Scientist: The surface this minibinder covers is mostly helical, with nonpolar side chains lying among glutamines and asparagines. It belongs to a DUF1828 domain-containing protein from Streptococcus.

The target sequence is: MTEHYLPVKESLGYKNVKTALWNVFQIDLDKITIREGGYENFRFDLTYNRIPIIIIVAVTGKHQQFEIGEGGTVTISLPDPDYPTSSFSETQFLDCVIKDPTIEKRIRHISGKKEENVEFLFKVLKDYLESDEAKLLLKNKDIILDTVSIDTIGVVEDHLELLLIDDNLWLSYTEHDHLLKLQEKINNYIHYLESKQYVEKYGDNFKEKVIHIIFQYAPSDNGLAFLVQVQKVLQSTDMSLKVTLPD

The starting binder is: MRSGKEPKKIFGSLIGEAEFFETAEELSEEIEEVLEEYKDKEVALIVFKVKGKYFLFYIVKEN

Predicted starting complex, target first:
């Protein structure tokens, strides 16, 4: 019972995953950055149809949701639409594709050391990723913000208040788009105020105009830094920023 | 035309300071310099126009 471990790129798991990845997705594993986990274990990321995917290949059974009783596993993690800070879940793949008991039983017996088994797993994954159901993985990941309109305008006490409702999650991979859309919307709010478009309906008797952003989800660190900079930009004007955070 | 100020960490984020520029040409030159300096990183460029002047800050994603 003497075992030795090969370099990852010489391992049977790597060779089988490389072949299956090429046959199913036309993606060359040699061009993907892998992260080695000791022994012959490795992991890598890929994106298909805008969906990020984490794949873990383990020689031992220590890293699987499905045990493959032959000493090698492939684990697939998909985005979890319900958990913004933990954006990937092994159970999400299972929950999405295991509605067919025949597929579930086949997948539970998949070995990463057999090319045909890895190819079957990747075909199941690809079919799912091309389905309409896979769009739901990104449901809470797209940033929905109408950047050309002002959400609500009202008079609060003796100042004009412009509401900006942001009910988007602050996920690392959507954060850049989130910030750009907020920038565009806030610039439109500033332009509305500076061009005095409000005067016809509300008059011009306000010493202060408040841009009030209401967040359904607490901003990320980059989001908070962005808000600080907005406050600085408005500091010398009769416009100010008010932020309401969720409980 | 950079002011000589270094980016700072705010809430753990690397932030280039907000600066204002009189013209879009001056803004564009600074943007080009920022993109060249951080060409191997993801950078968010944020621009506001207030009182006819352009304010730029940028966020550099650390890996």
């Amino acid at each position: 019972m003497t075992e030795h471990y090969l370099p990852v790129k010489e391992s049977l798991g790597y060779k089988n995953v490389k072949t299956a990845l090429w046959n199913v997705f036309q993606i060359d594993l040699d061009k993907i950055t892998i992260r080695e986990g000791g022994y012959e274990n490795f992991r890598f990321d890929l994106t298909y149809n805008r969906i990020p995917i984490i794949i873990i290949v383990a020689v031992t059974g220590k890293h699987q949701q499905f045990e493959i009783g032959e000493g090698g596993t492939v684990t697939i993690s998909l985005p979890d639409p319900d958990y913004p800070t933990s954006s990937f879940s092994e159970t999400q793949f299972l929950d999405c594709v295991i509605k067919d008991p025949t597929i579930e039983k086949r997948i539970r017996h998949i070995s990463g050391k057999k090319e045909e088994n890895v190819e079957f797993l990747f075909k199941v994954l690809k079919d799912y990723l091309e389905s309409d159901e896979a769009k739901l993985l990104l449901k809470n990941k797209d940033i929905i913000l109408d950047t050309v309109s002002i959400d609500t305008i009202g008079v609060v006490e003796d100042h004009l208040e412009l509401l900006l409702i942001d009910d988007n999650l602050w996920l690392s991979y959507t954060e850049h788009d989130h910030l750009l859309k907020l920038q565009e919307k806030i610039n439109n709010y500033i332009h509305y105020l500076e061009s005095k478009q409000y005067v016809e309906k509300y008059g011009d008797n306000f010493k202060e105009k408040v841009i009030h952003i209401i967040f359904q989800y607490a901003p990320s660190d980059n989001g908070l830094a962005f808000l600080v900079q907005v406050q600085k930009v408005l500091q010398s004007t009769d416009m100010s920023l008010k932020v309401t955070l969720p409980d | 035309m950079r002011s000589g100020k270094e980016p700072k960490k705010i809430f753990g984020s690397l932030i280039g300071e907000a600066e204002f520029f009189e013209t879009a040409e001056e803004l564009s030159e600074e943007i080009e310099e920022v993109l060249e300096e951080y060409k191997d990183k993801e950078v968010a460029l944020i621009v506001f126009k207030v009182k006819g002047k352009y304010f730029l800050f940028y966020i550099v994603k650390e890996n």

Colleague: The structures and all effects on binding are computed rather than measured, reflecting how a model judges each predicted interface. The binder has 63 residues, so any higher residue number belongs to the target. We compare each candidate with the reference, the best design so far.

Scientist: Does the Val47→Ser candidate hold on to the target more tightly?

Colleague: Seemingly not; its predicted grip loosens drastically. Val47, in the binder's fourth strand, hydrogen-bonds through its backbone to the target's Gln183 and Asn187. With serine, the binder cannot be placed reliably. Valine favors strands, so it may be keeping that backbone in position.

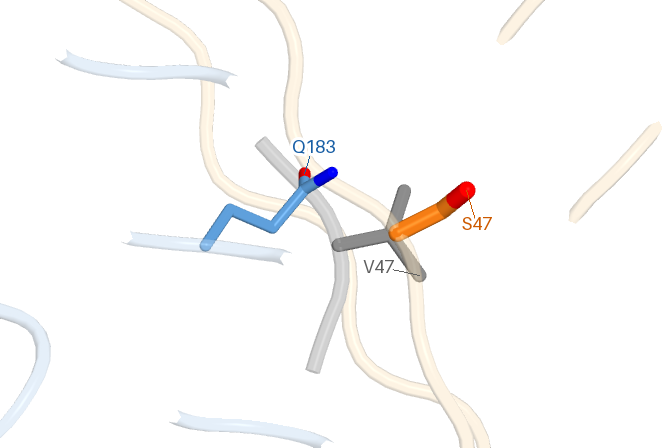
Val47→Ser is overlaid on the earlier pose near target Gln183, with the old side chain gray, the new one orange and the target residue blue. These views use one predicted model apiece and draw its polar contacts as dashes; a bond that most other predictions lack is treated as absent in the text.

Scientist: If Ala44→Leu goes into that strand, is the complex more or less stable?

Colleague: More stable, by prediction. Alanine only grazes the target's His176, whereas the longer leucine rests against His176, Leu179 and Leu180, probably burying more nonpolar surface. This becomes the reference.

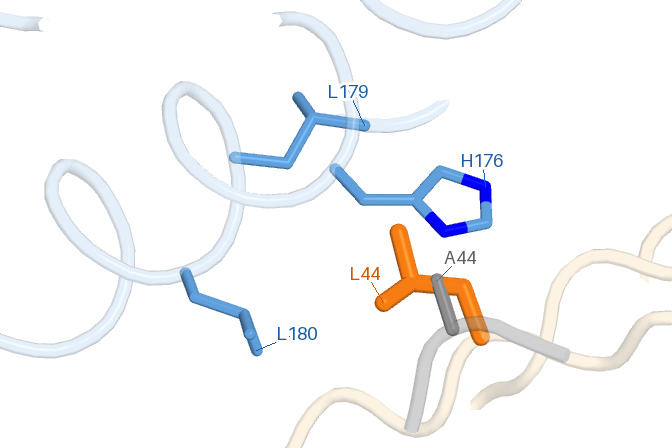
Ala44→Leu is shown with target His176, Leu179 and Leu180.

Scientist: Is Ser13→Asn, in the second strand, likely to make the binder stickier?

Colleague: No, it is expected to be less sticky. Serine hydrogen-bonds to the target's Asn222, which asparagine hardly meets. Binder Ile10 also loses Ala225, and Ile15 loses Gln229, suggesting that the larger side chain disturbs a close fit.

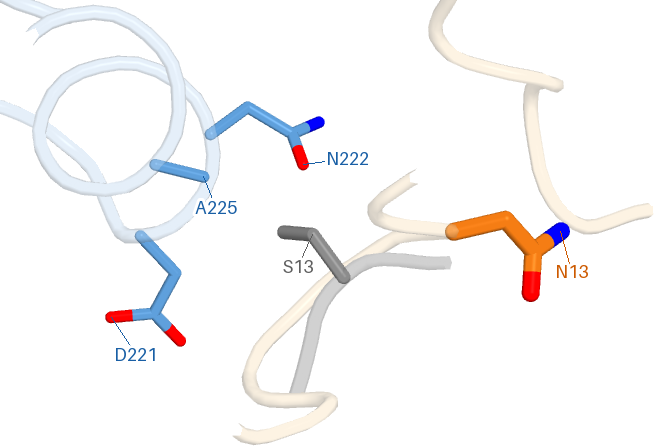
Ser13→Asn is shown with target Asp221, Asn222 and Ala225.

Scientist: Could Phe57→Tyr, in the fifth strand, weaken the interaction?

Colleague: Yes, the prediction is weaker binding. Either ring lies against the target's Phe226 and Gln229, but with tyrosine, binder Ile15 loses Gln229 and Phe48 loses Asn187. Accommodating the hydroxyl may unsettle those neighbors.

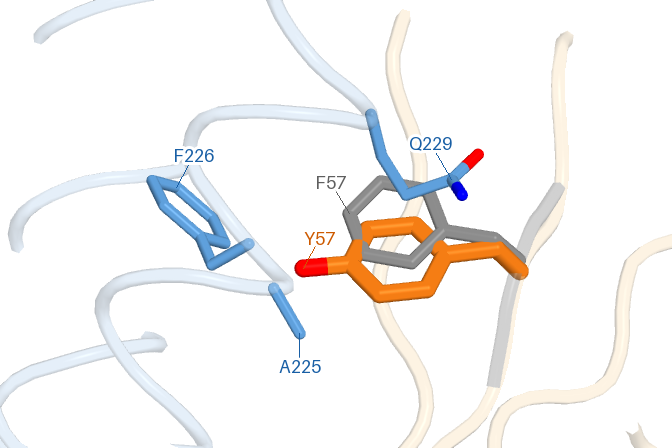
Phe57→Tyr is shown with target Ala225, Phe226 and Gln229.

Scientist: Does Ile15→Asn give a tighter hold?

Colleague: Apparently not; the modelled hold is far looser. From the second strand, isoleucine covers the target's Ala225 and Gln229. The asparagine candidate has no dependable placement, so I can only infer that a polar amide is a poor replacement for that nonpolar cover.

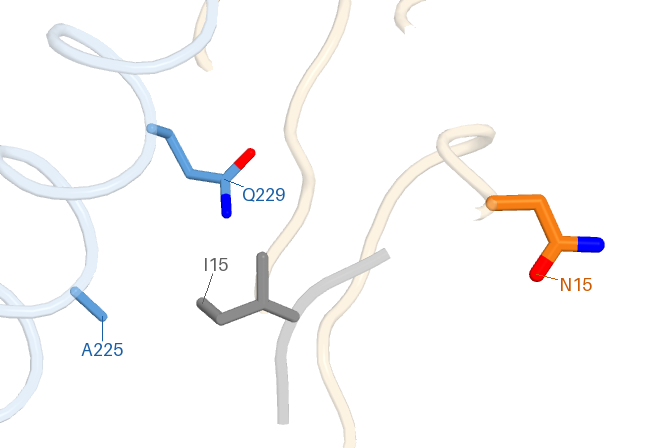
Ile15→Asn is overlaid on the earlier pose beside target Ala225 and Gln229.

Scientist: With Ile46→Phe in the fourth strand, would the complex gain or lose stability?

Colleague: It is predicted to gain. Phenylalanine keeps isoleucine's contacts with the target's Gln183 and Phe226 and extends to Leu179. Binder Leu44 gives up Leu179 and Leu180, and Phe48 gives up Val233, but the broad ring seems to more than compensate. The reference now carries Leu44 and Phe46.

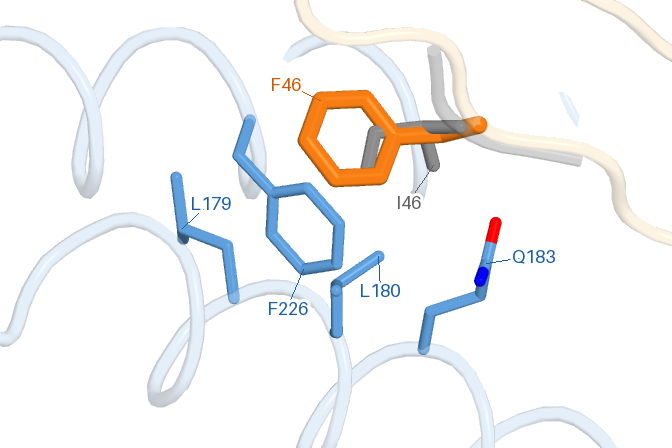
Ile46→Phe is shown with target Leu179, Leu180, Gln183 and Phe226.

Scientist: Should Ile59→Tyr make the binder stickier?

Colleague: No, it is computed to be much less sticky. This fifth-strand position stays against the target's Asn222, and tyrosine adds hydrogen bonds to the backbone of Asn222 and Phe226. However, the binder shifts: Phe46 gains Leu180 and Phe48 regains Val233, while Ile15 loses Gln229. The bulky ring may force a poorer overall fit.

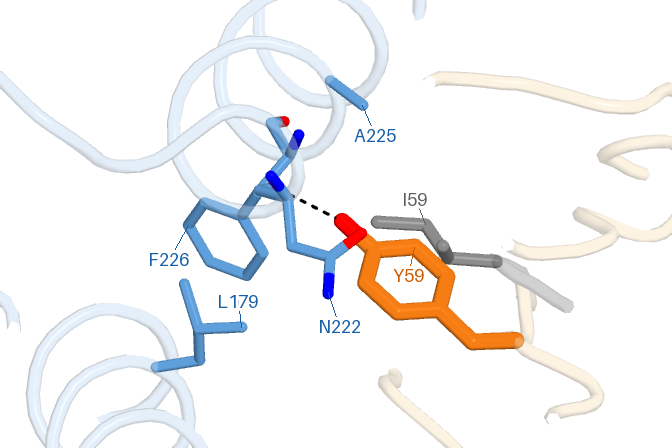
Ile59→Tyr is shown with target Leu179, Asn222, Ala225 and Phe226.

Scientist: Might Phe48→His weaken the interaction?

Colleague: Yes, severely, according to the prediction. Phe48 reaches from the fourth strand to the target's Gln183, Ile186, Asn187, Phe226 and Val230. With histidine, no trustworthy arrangement emerges. Its smaller, more polar ring probably suits this largely nonpolar patch poorly.

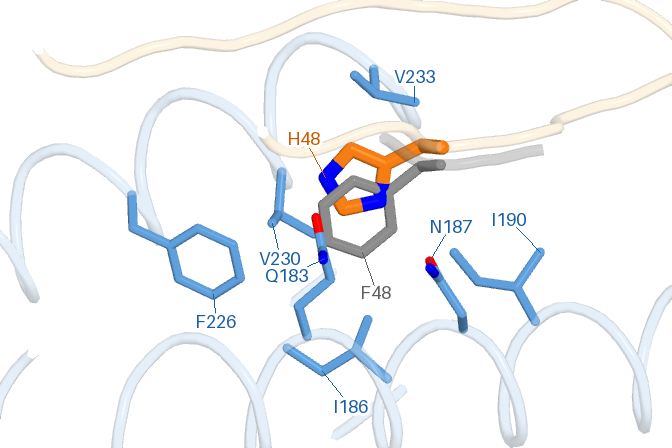
Phe48→His is shown with target Gln183, Ile186, Asn187, Ile190, Phe226, Val230 and Val233.

Scientist: Does the Phe57→Glu candidate grip more tightly?

Colleague: Seemingly not; its computed grip is far weaker. In this reference Phe57 meets the target's Phe226, Gln229 and Val230. Glutamate loses Val230 and puts a charge beside nonpolar surface, which is probably costly. Binder Phe46 gains Leu180, but Lys8 comes close to the target's similarly charged Lys232.

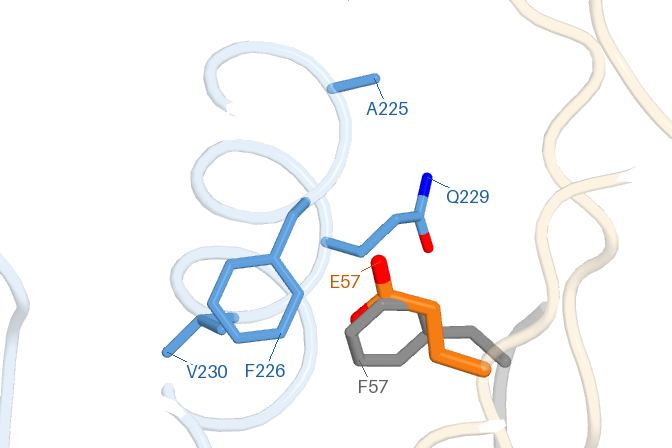
Phe57→Glu is shown with target Ala225, Phe226, Gln229 and Val230.

Scientist: Would Glu17→Gly, in a binder loop, leave the complex more or less stable?

Colleague: Less stable, as modelled. Glutamate forms a salt bridge with the target's Lys232, while glycine makes no lasting contact. Losing that charge pair seems to outweigh binder Phe46 picking up Leu180.

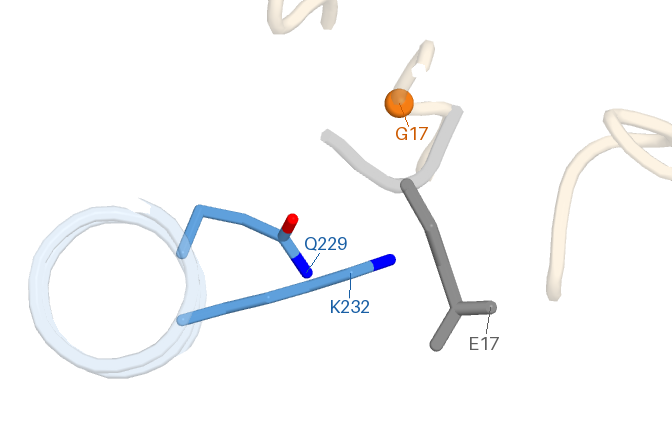
Glu17→Gly is shown with target Gln229 and Lys232.

Scientist: Is Phe57→Tyr likely to add stickiness now that the binder has Phe46?

Colleague: No, predicted stickiness falls sharply. Tyrosine keeps the target's Phe226 and Gln229 and hydrogen-bonds to the Phe226 backbone, but loses Val230. Binder Phe48 loses Asn187 and Lys8 approaches Lys232, although Phe46 gains Leu180. The new hydrogen bond apparently cannot repay the disrupted packing.

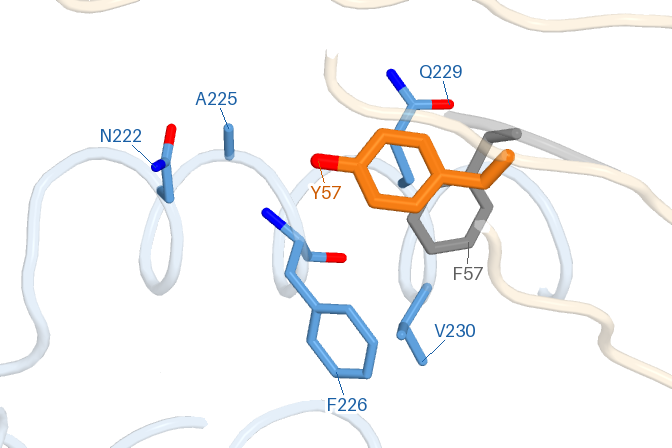
Phe57→Tyr is shown with target Asn222, Ala225, Phe226, Gln229 and Val230.

Scientist: Could Ala18→Pro weaken the interaction?

Colleague: Unlikely; it is predicted to strengthen it. This loop alanine makes a backbone hydrogen bond to the target's Gln229. Proline trades that for packing against Gln229, Lys232 and Val233, while binder Phe11 gains Val228 and Phe57 gains Val233. Its ring may also steady the loop. Pro18 joins Leu44 and Phe46 in the reference.

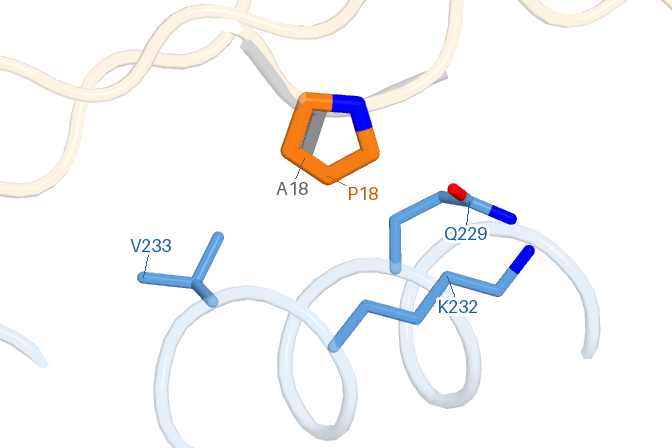
Ala18→Pro is shown with target Gln229, Lys232 and Val233.

Scientist: Does the binder hold on more tightly with Phe57→Asn?

Colleague: It seems not; the expected hold is far looser. Asparagine keeps the target's Gln229 but loses Phe226, Val230 and Val233. Binder Val50 gains Val233 as Pro18 loses it. The missing nonpolar contacts of the ring are the likeliest cause.

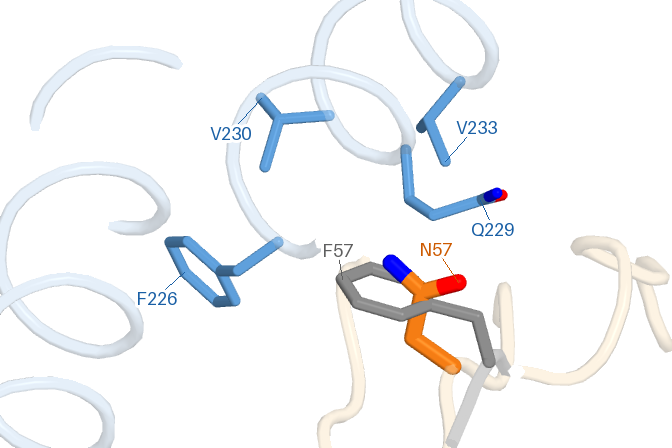
Phe57→Asn is shown with target Phe226, Gln229, Val230 and Val233.

Scientist: If Phe11→Asn goes in, is the complex more or less stable?

Colleague: About equally stable, by prediction. The loop phenylalanine lies on the target's Leu224 and Val228; asparagine meets Asp221 instead, and binder Ile10 loses Ala225. The ring seems dispensable here, but without a gain the reference keeps Phe11.

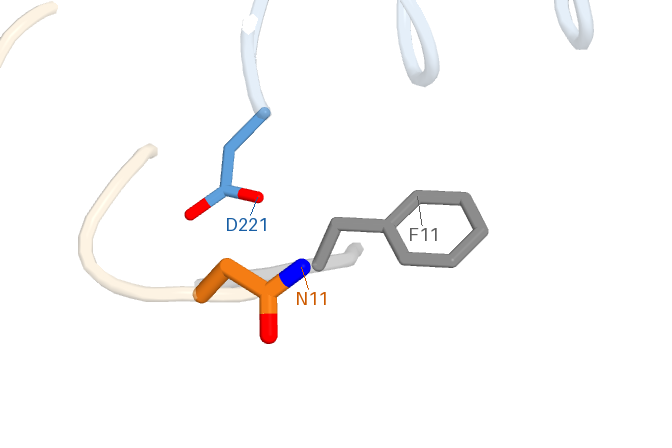
Phe11→Asn is shown near target Asp221, with the old binder overlaid on the new pose.

Scientist: Is Glu17→Ile likely to make the binder stickier?

Colleague: No, the model has it less sticky. Isoleucine merely brushes the target's Gln229 and cannot form the salt bridge with Lys232. As with glycine, the missing negative charge is a plausible explanation.

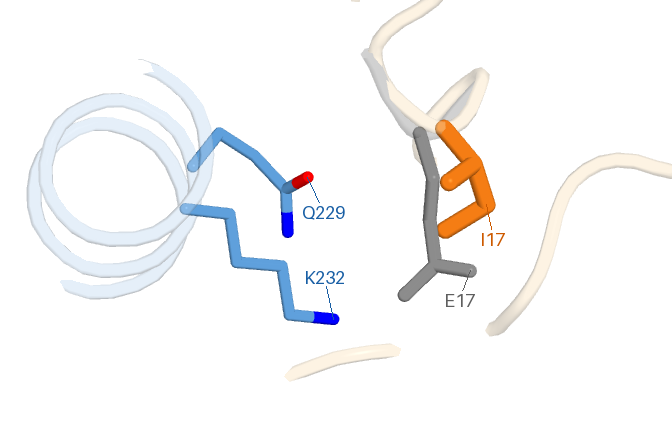
Glu17→Ile is shown with target Gln229 and Lys232.

Scientist: Could Phe46→Met weaken binding?

Colleague: Yes, the predicted loss is large. Methionine meets the same target residues, Leu179, Gln183 and Phe226, so its own contacts do not explain this. Elsewhere, binder Leu44 regains Leu179 and Leu180, and Val50 gains Val233, while Ile10 loses Ala225 and Phe11 loses Leu224 and Val228. A flexible chain may seat the binder less well than a flat ring.

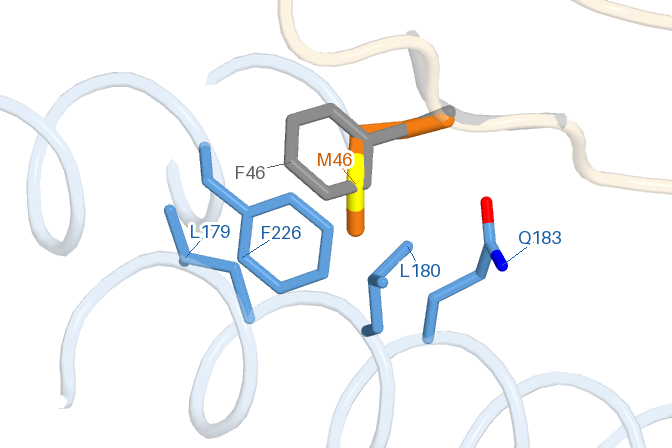
Phe46→Met is shown with target Leu179, Leu180, Gln183 and Phe226, with the old binder overlaid on the new pose.

Scientist: Does Phe46→His tighten the grip?

Colleague: Seemingly not; the modelled grip loosens. Histidine keeps the target's Leu179 and Phe226 and exchanges packing against Gln183 for a hydrogen bond, while binder Ile59 gains Phe226. The contacts offer no clear cause, though a polar ring may be more costly to bury.

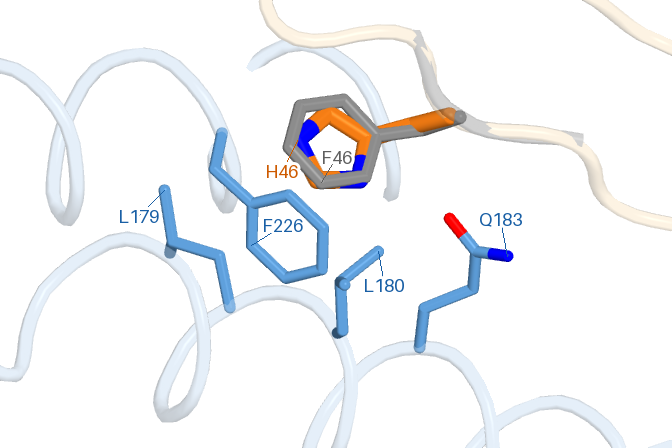
Phe46→His is shown with target Leu179, Leu180, Gln183 and Phe226.

Scientist: Would Phe48→Tyr make the complex more or less stable?

Colleague: Much less stable, in the prediction. Tyrosine retains the target's Gln183, Ile186, Asn187 and Val230, but swaps Phe226 for Ile190. Binder Lys49 also loses its backbone hydrogen bond to Asn187, so making room for the hydroxyl may displace the strand.

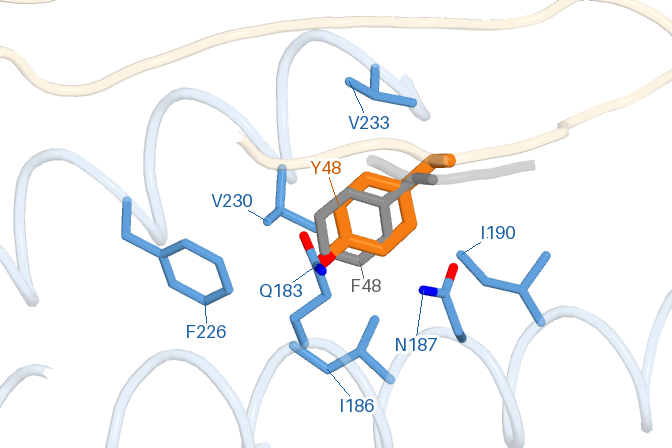
Phe48→Tyr is shown with target Gln183, Ile186, Asn187, Ile190, Phe226, Val230 and Val233.

Scientist: Which candidate comes out best overall?

Colleague: The one with Ala18→Pro + Ala44→Leu + Ile46→Phe. It is predicted to bind far better than the start, and its interface is modelled with confidence.

Its sequence is: MRSGKEPKKIFGSLIGEPEFFETAEELSEEIEEVLEEYKDKEVLLFVFKVKGKYFLFYIVKEN

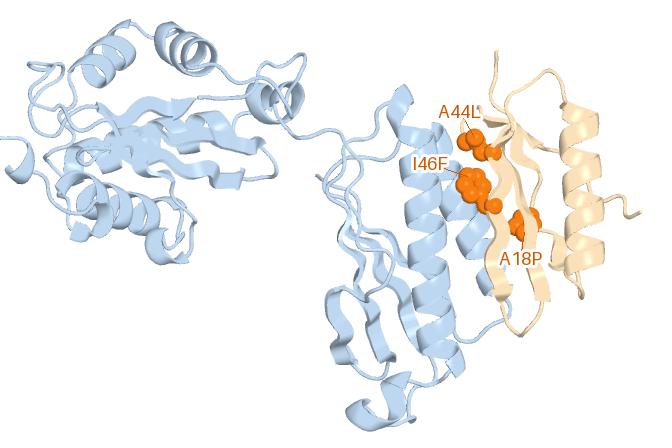
The whole final complex has the target in pale blue and the binder in pale orange, with side chains that differ from the start as orange spheres.

Scientist: So what does this target want from a binder?

Colleague: The predictions favor phenylalanines at binder positions 46, 48 and 57, gathered around the target's Phe226. Beside them, they favor leucine at 44 near His176, isoleucine at 15 over Ala225 and Gln229, and proline at 18 against Gln229, Lys232 and Val233. The preferred polar contacts come from a small serine at 13 bonding to Asn222, glutamate at 17 pairing with Lys232, and the backbone of Val47 and Lys49 bonding to the helix that bears Gln183 and Asn187.

They disfavor polar replacements at 15, 47 or the central phenylalanines, methionine at 46, loss of the charge at 17, and the bulkier asparagine at 13 or tyrosine at 59. Position 11 is more forgiving, at least of asparagine. On this surface, the predictions favor keeping nonpolar packing intact over adding a hydrogen bond that disturbs it.